User: The target is the HTH iclR-type domain-containing protein from Syntrophorhabdus sp. PtaB.Bin047.

Target sequence: MEQKKQRDYTIEVVDNAVTILLALGVPEYIQLSLKEISTTLNISSNITFRVLKTLEKRQLVEEVNGKWQVLPRTLSSPIPLPFSHDR

Starting minibinder: SFREIAQEAYEILIRKVPDPEARRAARRVYERELAEKEEEAERLIAELEAESGGGGEEVAERRLEIIYEVVFDLLADMVAAIREVLRRRQ

Predicted complex (target, then binder):
Amino acid sequence: MEQKKQRDYTIEVVDNAVTILLALGVPEYIQLSLKEISTTLNISSNITFRVLKTLEKRQLVEEVNGKWQVLPRTLSSPIPLPFSHDR
Amino acid sequence: SFREIAQEAYEILIRKVPDPEARRAARRVYERELAEKEEEAERLIAELEAESGGGGEEVAERRLEIIYEVVFDLLADMVAAIREVLRRRQ
Repeated sequence: MEQKKQRDYTIEVVDNAVTILLALGVPEYIQLSLKEISTTLNISSNITFRVLKTLEKRQLVEEVNGKWQVLPRTLSSPIPLPFSHDR
Repeated sequence: SFREIAQEAYEILIRKVPDPEARRAARRVYERELAEKEEEAERLIAELEAESGGGGEEVAERRLEIIYEVVFDLLADMVAAIREVLRRRQ
């Protein structure tokens, strides 16, 4: 019982993370507040915040002046590039 | 387990991306990186357990957080591959 409830929560968390990541890579959504992301994607503010903080911990997004944005390293990590300038 | 959550993330991602070329790009990343990311998650969990004197609920929650963090890394790499496919069409 507890394990099945945990899997349902896991699927919701992962689904919301996929939705946020796919959205934040679009030029229209480059810099959005927590509320704007939550409202635009119809994901609760609590879930949106938790996902964003996890992504921030992995250096995939950052918050600057109350706006969230995708970090450039999201495009470069594990994809081999001919050159890397951000060492 | 890491693989179970990673598999769920992969399946959810491809359901949201109807483009066959983008799906293939995501799959290649998943297959290429799954073992490396699992090893990273296992290493981080081992470090957590070595630093923690107790087990129980707090350690279990932190273990799950590590799994999500590494799965989100893998997910981001797959999304980057998808975006590259879609960008080339512009």

Advisor: All structures and binding outcomes here are computed from models of the complex, not measured.

User: Is the Ile12Val + Glu69Ile + Asp73Tyr + Ala76Val variant predicted to bind more strongly or more weakly than the starting design?

Advisor: Far more weakly, with no reliable modelled placement. In the parent sequence, binder Glu69 and Asp73 form salt bridges with target Lys57 and Arg58, while binder Ile12 and Ala76 lie against target Val18 and Leu60, respectively. Losing both acids plausibly hurts, though no change is tested alone.

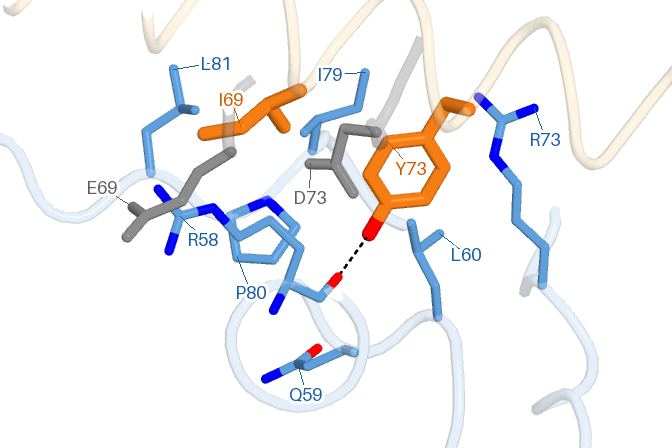
Binder Asp73Tyr and Glu69Ile near target Arg58 and Leu60, with old side chains gray, new ones orange and target residues blue. These views use one predicted model apiece and draw its polar contacts as dashes; the text goes by what most predictions agree on, which may be fewer bonds.

User: If we make Leu13Gln + Glu69Gln + Asp73Asn + Ala80Leu, do we lose predicted affinity?

Advisor: Yes, it falls sharply, and the binding geometry is again uncertain. Amides resemble the acids in shape but lack their charge. Binder Leu13 also turns polar where it met greasy target Val18 and Leu22, and binder Ala80 grows beside target Leu75. Any of these could contribute.

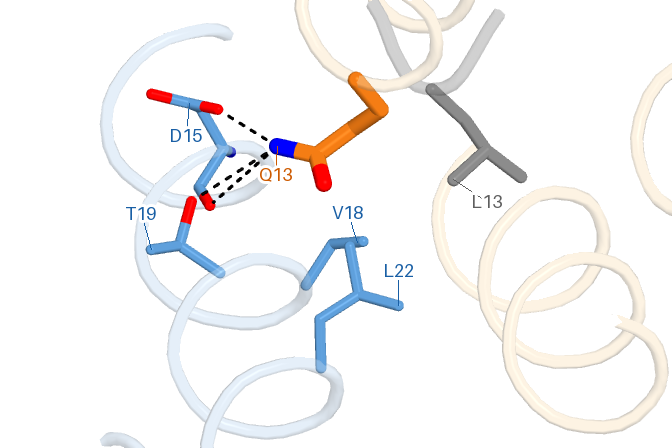
Binder Leu13Gln beside target Val18 and Leu22.

User: Does the binder bind better in the model with Arg15Lys + Glu33Asp?

Advisor: No, about the same. Both changes preserve charge, and neither position holds a lasting target contact before or after. The parent sequence stays.

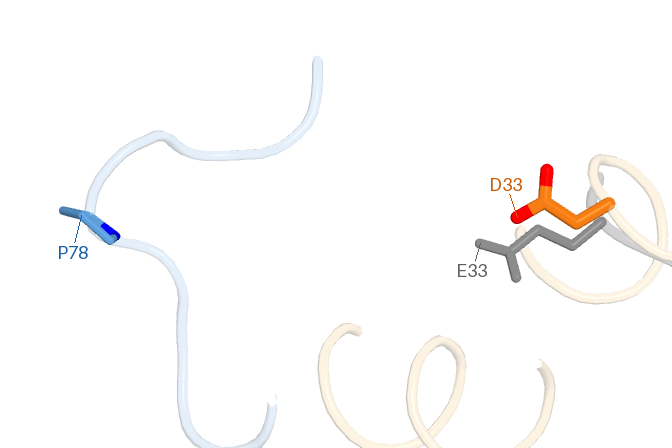
Binder Glu33Asp with target Pro78.

User: Should I expect Lys16Gly + Asp77Asn to leave binding intact, or change it?

Advisor: Expect a change for the worse, with no trustworthy placement. Binder Lys16 paired with target Asp15 and lay across target Val18 and Leu22. Glycine can do neither and tends to destabilize helices, making it the likelier cause, since binder Asp77 had no stable contact.

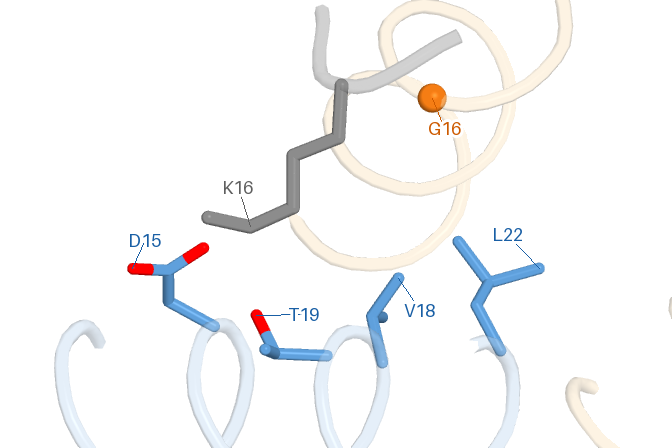
Binder Lys16Gly near target Asp15, Val18 and Leu22.

User: Can Val79Ile + Arg83Glu be regarded as beneficial for engaging the target?

Advisor: No, it is predicted to be inconsequential, so the parent sequence stands. The binder shifts: its residue 79 trades target Leu22 for Leu21, and its Glu83 only grazes target Gly25, where arginine rested. Binder Leu75 also leaves target Ala17 and Leu21. This patch seems to tolerate some rearrangement.

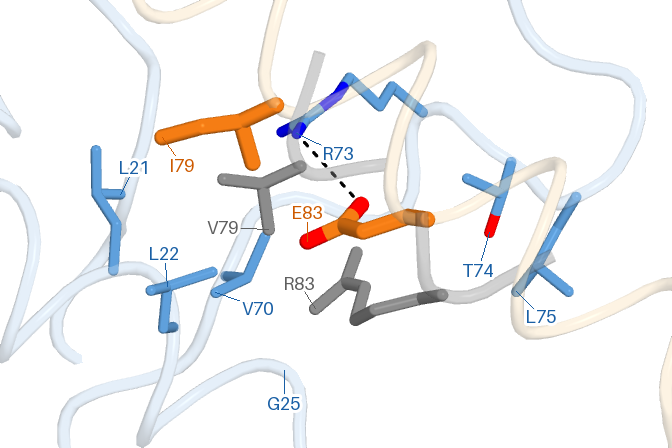
Binder Val79Ile and Arg83Glu near target Leu21, Leu22 and Gly25.

User: Is the Val17Trp + Glu69Met variant a stronger or weaker binder in the predictions?

Advisor: Weaker, and the model cannot place it confidently. Methionine cannot keep binder Glu69's salt bridge to target Lys57, and a bulky tryptophan replaces a loop valine that just brushed target Leu22. Every variant neutralizing position 69 has fared poorly, though always alongside other changes.

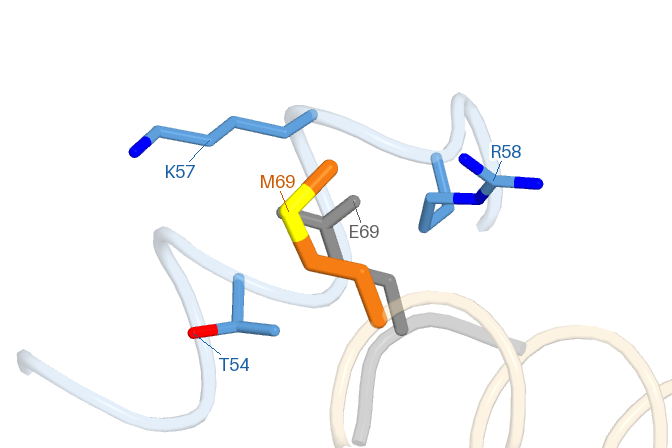
Binder Glu69Met near target Thr54, Lys57 and Arg58.

User: With Glu47Ala + Glu65Gln + Asp73Glu + Glu84Leu, does computed affinity drop?

Advisor: No, it rises, and this becomes the parent sequence. Binder Glu73 keeps the salt bridge to target Arg58 with a longer side chain, and binder Gln65 gains a hydrogen bond to target Thr54. Binder Arg87 also pairs with target Glu28. Positions 47 and 84 stay out of steady contact, and the credit cannot be divided.

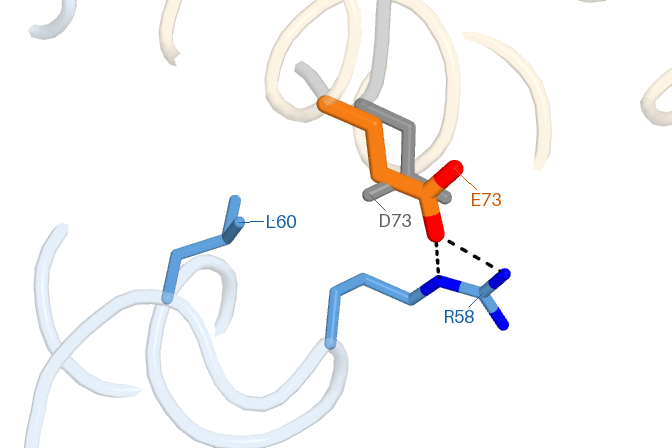
Binder Asp73Glu beside target Arg58 and Leu60.

User: Is modelled binding better with Leu75Met + Ile82Met?

Advisor: No, worse. Binder Met75 keeps leucine's contacts with target Val18 and Leu21 and adds Ala17, but binder Met82 loses a faint touch on target Val26. Binder Arg87 also parts from target Glu28. That lost salt bridge, or methionine's greater flexibility, may outweigh the added packing.

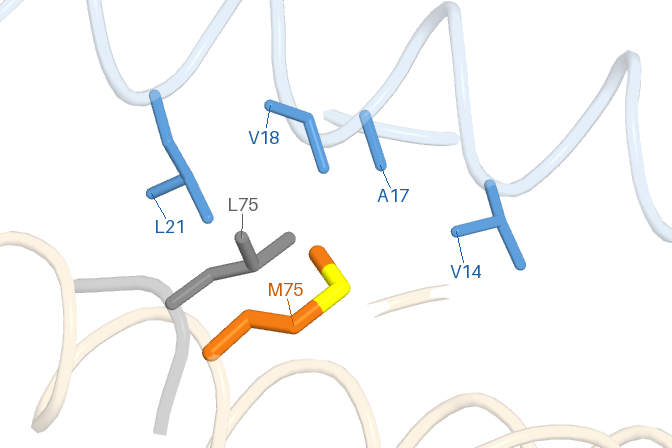
Binder Leu75Met near target Ala17, Val18 and Leu21.

User: Would you expect Ile5Val + Arg83Tyr to preserve binding or alter it?

Advisor: Alter it, for the worse. Binder Val5 still meets target Thr10. Binder Tyr83 gives up arginine's contacts with target Val26 and Glu28, lying instead on Leu22 and Gly25 and hydrogen bonding to the Leu22 backbone. The binder's Arg87 again loses target Glu28, so the new contacts may not repay the old.

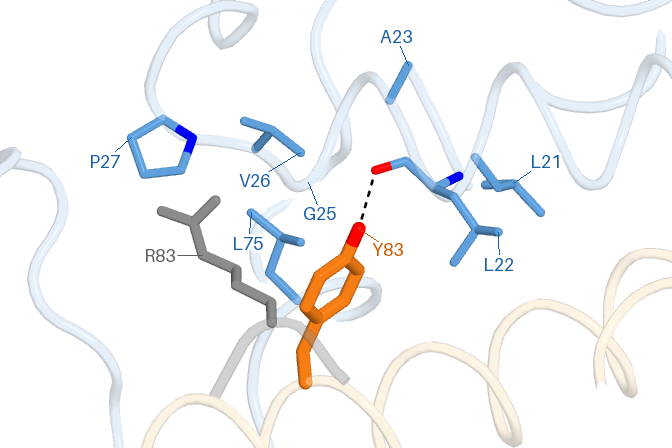
Binder Arg83Tyr near target Leu22, Gly25 and Val26.

User: Does Gln7Arg + Leu86Tyr count as beneficial?

Advisor: Yes, the predicted benefit is large, and both changes enter the parent sequence. Binder Leu86 hardly reached target Val26, whereas tyrosine settles against it, probably because the ring offers more reach and nonpolar surface. Binder position 7 has no persistent contact either way, though an indirect contribution remains possible.

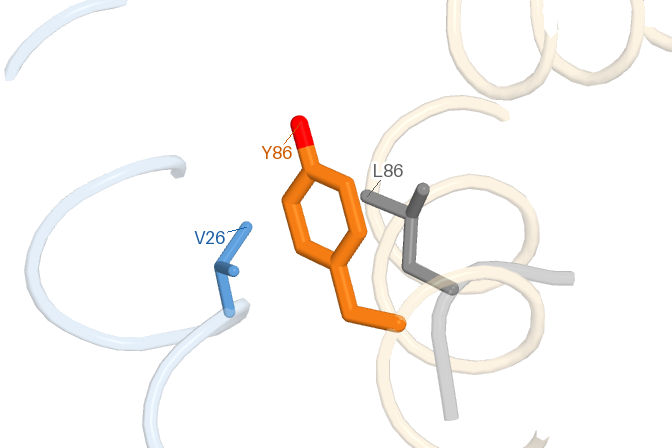
Binder Leu86Tyr beside target Val26.

User: Is Tyr68Ile + Asp77Asn predicted to be stronger or weaker than this parent sequence?

Advisor: Neither, about on par, so it is not adopted. Binder Ile68 still rests on target Thr10 but loses tyrosine's hydrogen bond to it and the contact with target Val13. Binder Asn77 drops the salt bridge that Asp77 now makes with target Arg73. Binder Leu64 gains target Gln6, which may partly compensate.

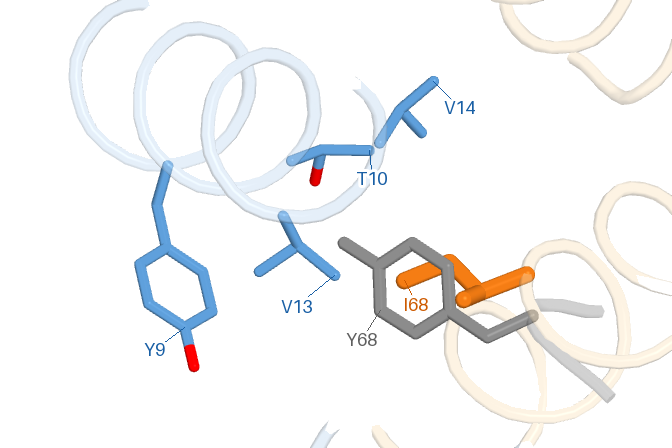
Binder Tyr68Ile near target Thr10 and Val13.

User: If we make Glu8Phe + Ala80Ile, is predicted affinity lost?

Advisor: Yes, it falls. Binder Phe8 lies on target Ile11 but gives up glutamate's salt bridge with target Arg7. Binder Ala80 sat against target Arg73, while isoleucine only skims target Thr74, Leu75 and Ser76. The missing charge, the added bulk or both could be responsible.

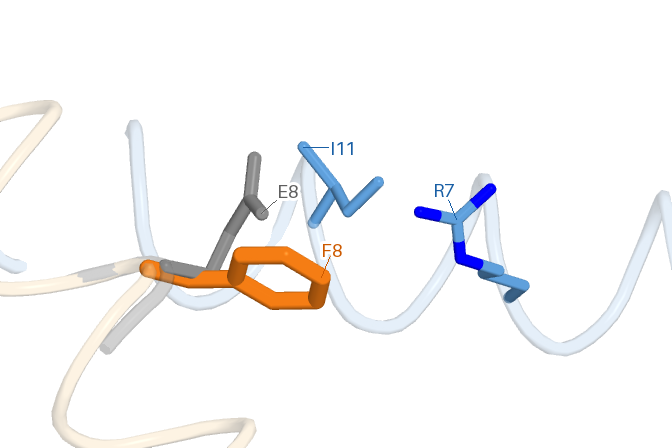
Binder Glu8Phe near target Arg7 and Ile11.

User: Does Leu34Lys + Glu51Ser + Tyr68Ile + Glu73Asp improve computed binding?

Advisor: No, it is about the same, and the parent sequence stays. Binder Asp73 holds target Arg58 but no longer reaches target Leu60. Binder Ile68 behaves as before, binder Gln65 and Glu69 leave target Thr54, and positions 34 and 51 make no steady contact. The shorter acid appears adequate in this setting.

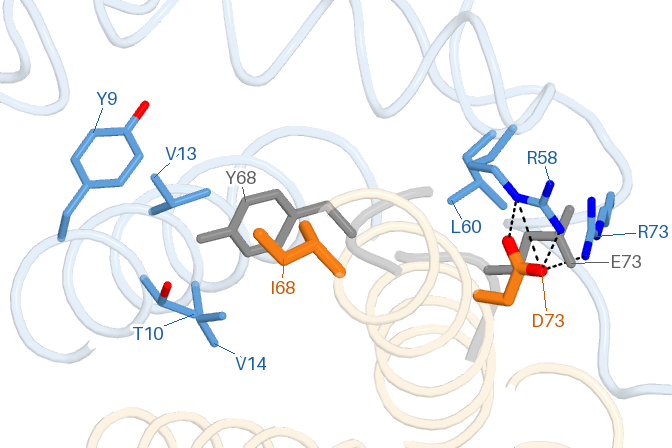
Binder Glu73Asp near target Arg58 and Leu60, and Tyr68Ile near target Thr10 and Val13.

User: Should I expect Leu44Glu + Tyr68Ile to leave binding as it is, or change it?

Advisor: Expect a change for the better, and both are carried forward. Binder Leu44 only grazed target Arg58, but glutamate forms a salt bridge with it. Binder Glu69 now does too, joining binder Glu40 and Glu73. Ile68 again keeps its packing on target Thr10 without the hydrogen bond. Since it appeared in two neutral steps, Glu44 is the likelier source of the gain, though it is not tested alone.

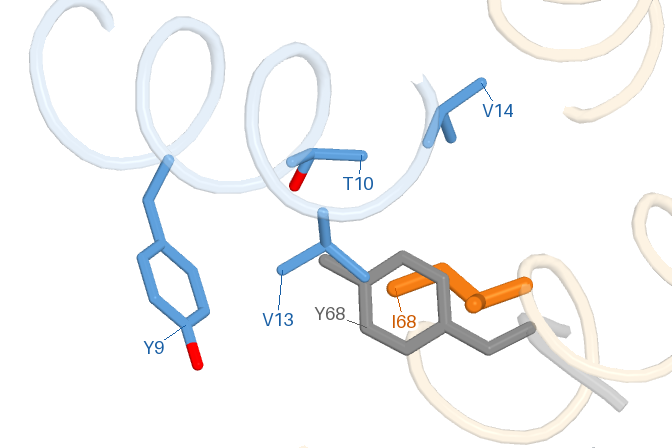
Binder Tyr68Ile with target Tyr9, Thr10, Val13 and Val14.

User: Can Glu40Asp + Glu73Asp be considered helpful?

Advisor: No, it is predicted to be highly detrimental, despite preserving charge. Binder Asp40 loses the salt bridge to target Arg58, apparently falling short. Binder Asp73 keeps its own but leaves target Leu60, and packing on target Gly25, Val26 and Arg73 thins. Asp73 was tolerated earlier, which points to position 40 or to shortening both together.

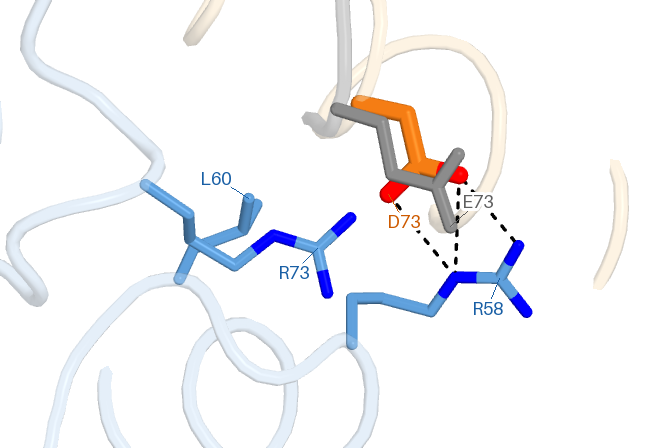
Binder Glu73Asp near target Arg58, Leu60 and Arg73.

User: Is the Ile12Tyr + Leu64Val + Glu73Asp + Ala81Leu variant a stronger or weaker binder in the model?

Advisor: Much weaker. Binder Tyr12 keeps isoleucine's contacts with target Asp15 and Val18, but neighbouring binder Lys16 loses both, perhaps crowded out by the ring. Binder Asp73 retains its salt bridge without its packing, and binder Glu44 leaves target Arg58. New contacts from binder Val64 to target Thr10 and binder Leu81 to target Leu81 evidently do not compensate.

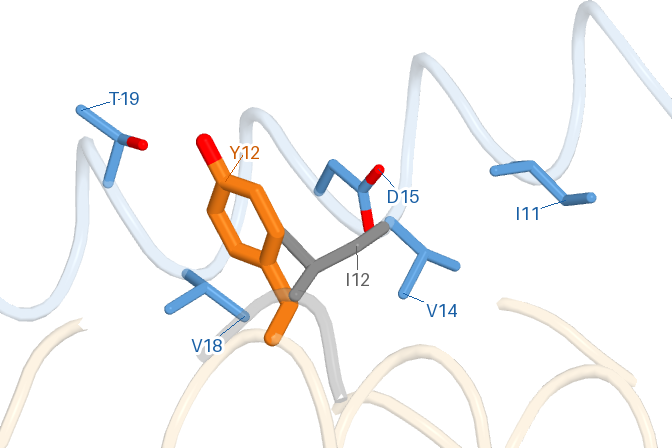
Binder Ile12Tyr near target Asp15 and Val18.

User: Does Ala9Trp + Leu75Met cost predicted affinity?

Advisor: Yes, it declines. Binder Trp9 presses on target Val14 and Ala17, where alanine made little contact, and the binder shifts. Its Met75 leaves target Val18 and scarcely meets Leu21, while its Ile5, Leu13 and Leu64 lose contacts. The large ring may be levering the helices out of position, though Met75 also featured in an earlier loss.

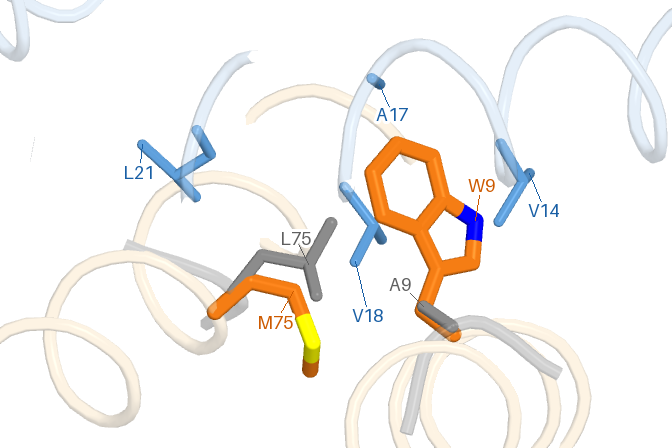
Binder Ala9Trp and Leu75Met near target Val14, Ala17, Val18 and Leu21.

User: Is the target bound better in the predictions with Glu44Ala + Tyr86Asp?

Advisor: No, far worse. Binder Ala44 cannot pair with target Arg58, and the short, charged binder Asp86 abandons nonpolar target Val26. The binder moves, regaining target Thr54 but losing contacts with target Leu60 and Arg73. This supports the value of Glu44 and Tyr86 without separating them.

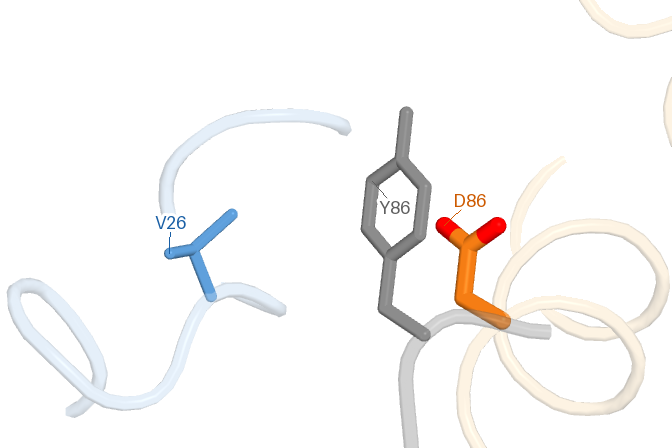
Binder Tyr86Asp with target Val26.

User: Which design comes out best overall, and what does this target want from a binder?

Advisor: The best carries Gln7Arg + Leu44Glu + Glu47Ala + Glu65Gln + Tyr68Ile + Asp73Glu + Glu84Leu + Leu86Tyr. It is predicted to bind far better than the start, with a confidently modelled interface.

Its sequence is: SFREIAREAYEILIRKVPDPEARRAARRVYERELAEKEEEAEREIAALEAESGGGGEEVAERRLQIIIEVVFELLADMVAAIRLVYRRRQ

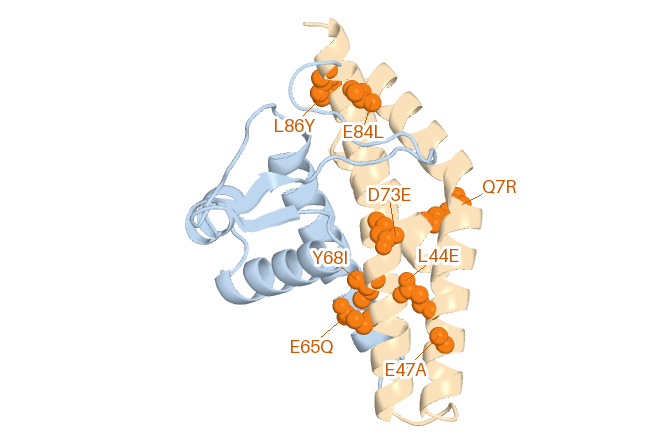
The whole final complex, with the target pale blue, the binder pale orange and side chains that differ from the start as orange spheres.

The predictions favor acids around target Lys57 and Arg58, supplied by binder positions 40, 44, 69 and 73. Glutamate's reach seems to matter at 40, while 73 can sometimes accept aspartate. Binder Lys16 and Glu8 provide complementary charges for target Asp15 and Arg7, as does binder Arg87 for target Glu28.

The target's nonpolar face, including Ala17, Val18, Leu21, Leu22 and Leu55, is matched by binder Ile12, Leu13, Phe72, Leu75 and Val79, although Phe72 is never varied. Tyrosine at binder 86 is favored for covering target Val26, while binder 68 appears not to need its hydrogen bond.

The models argue against neutralizing the acids facing target Lys57 and Arg58, stripping binder Lys16, putting methionine at binder 75, or adding bulk at binder 9, 12, 76 and 80. These cautions are inferences from combined changes, but they suggest that extra contacts seldom pay when they displace existing salt bridges and packing.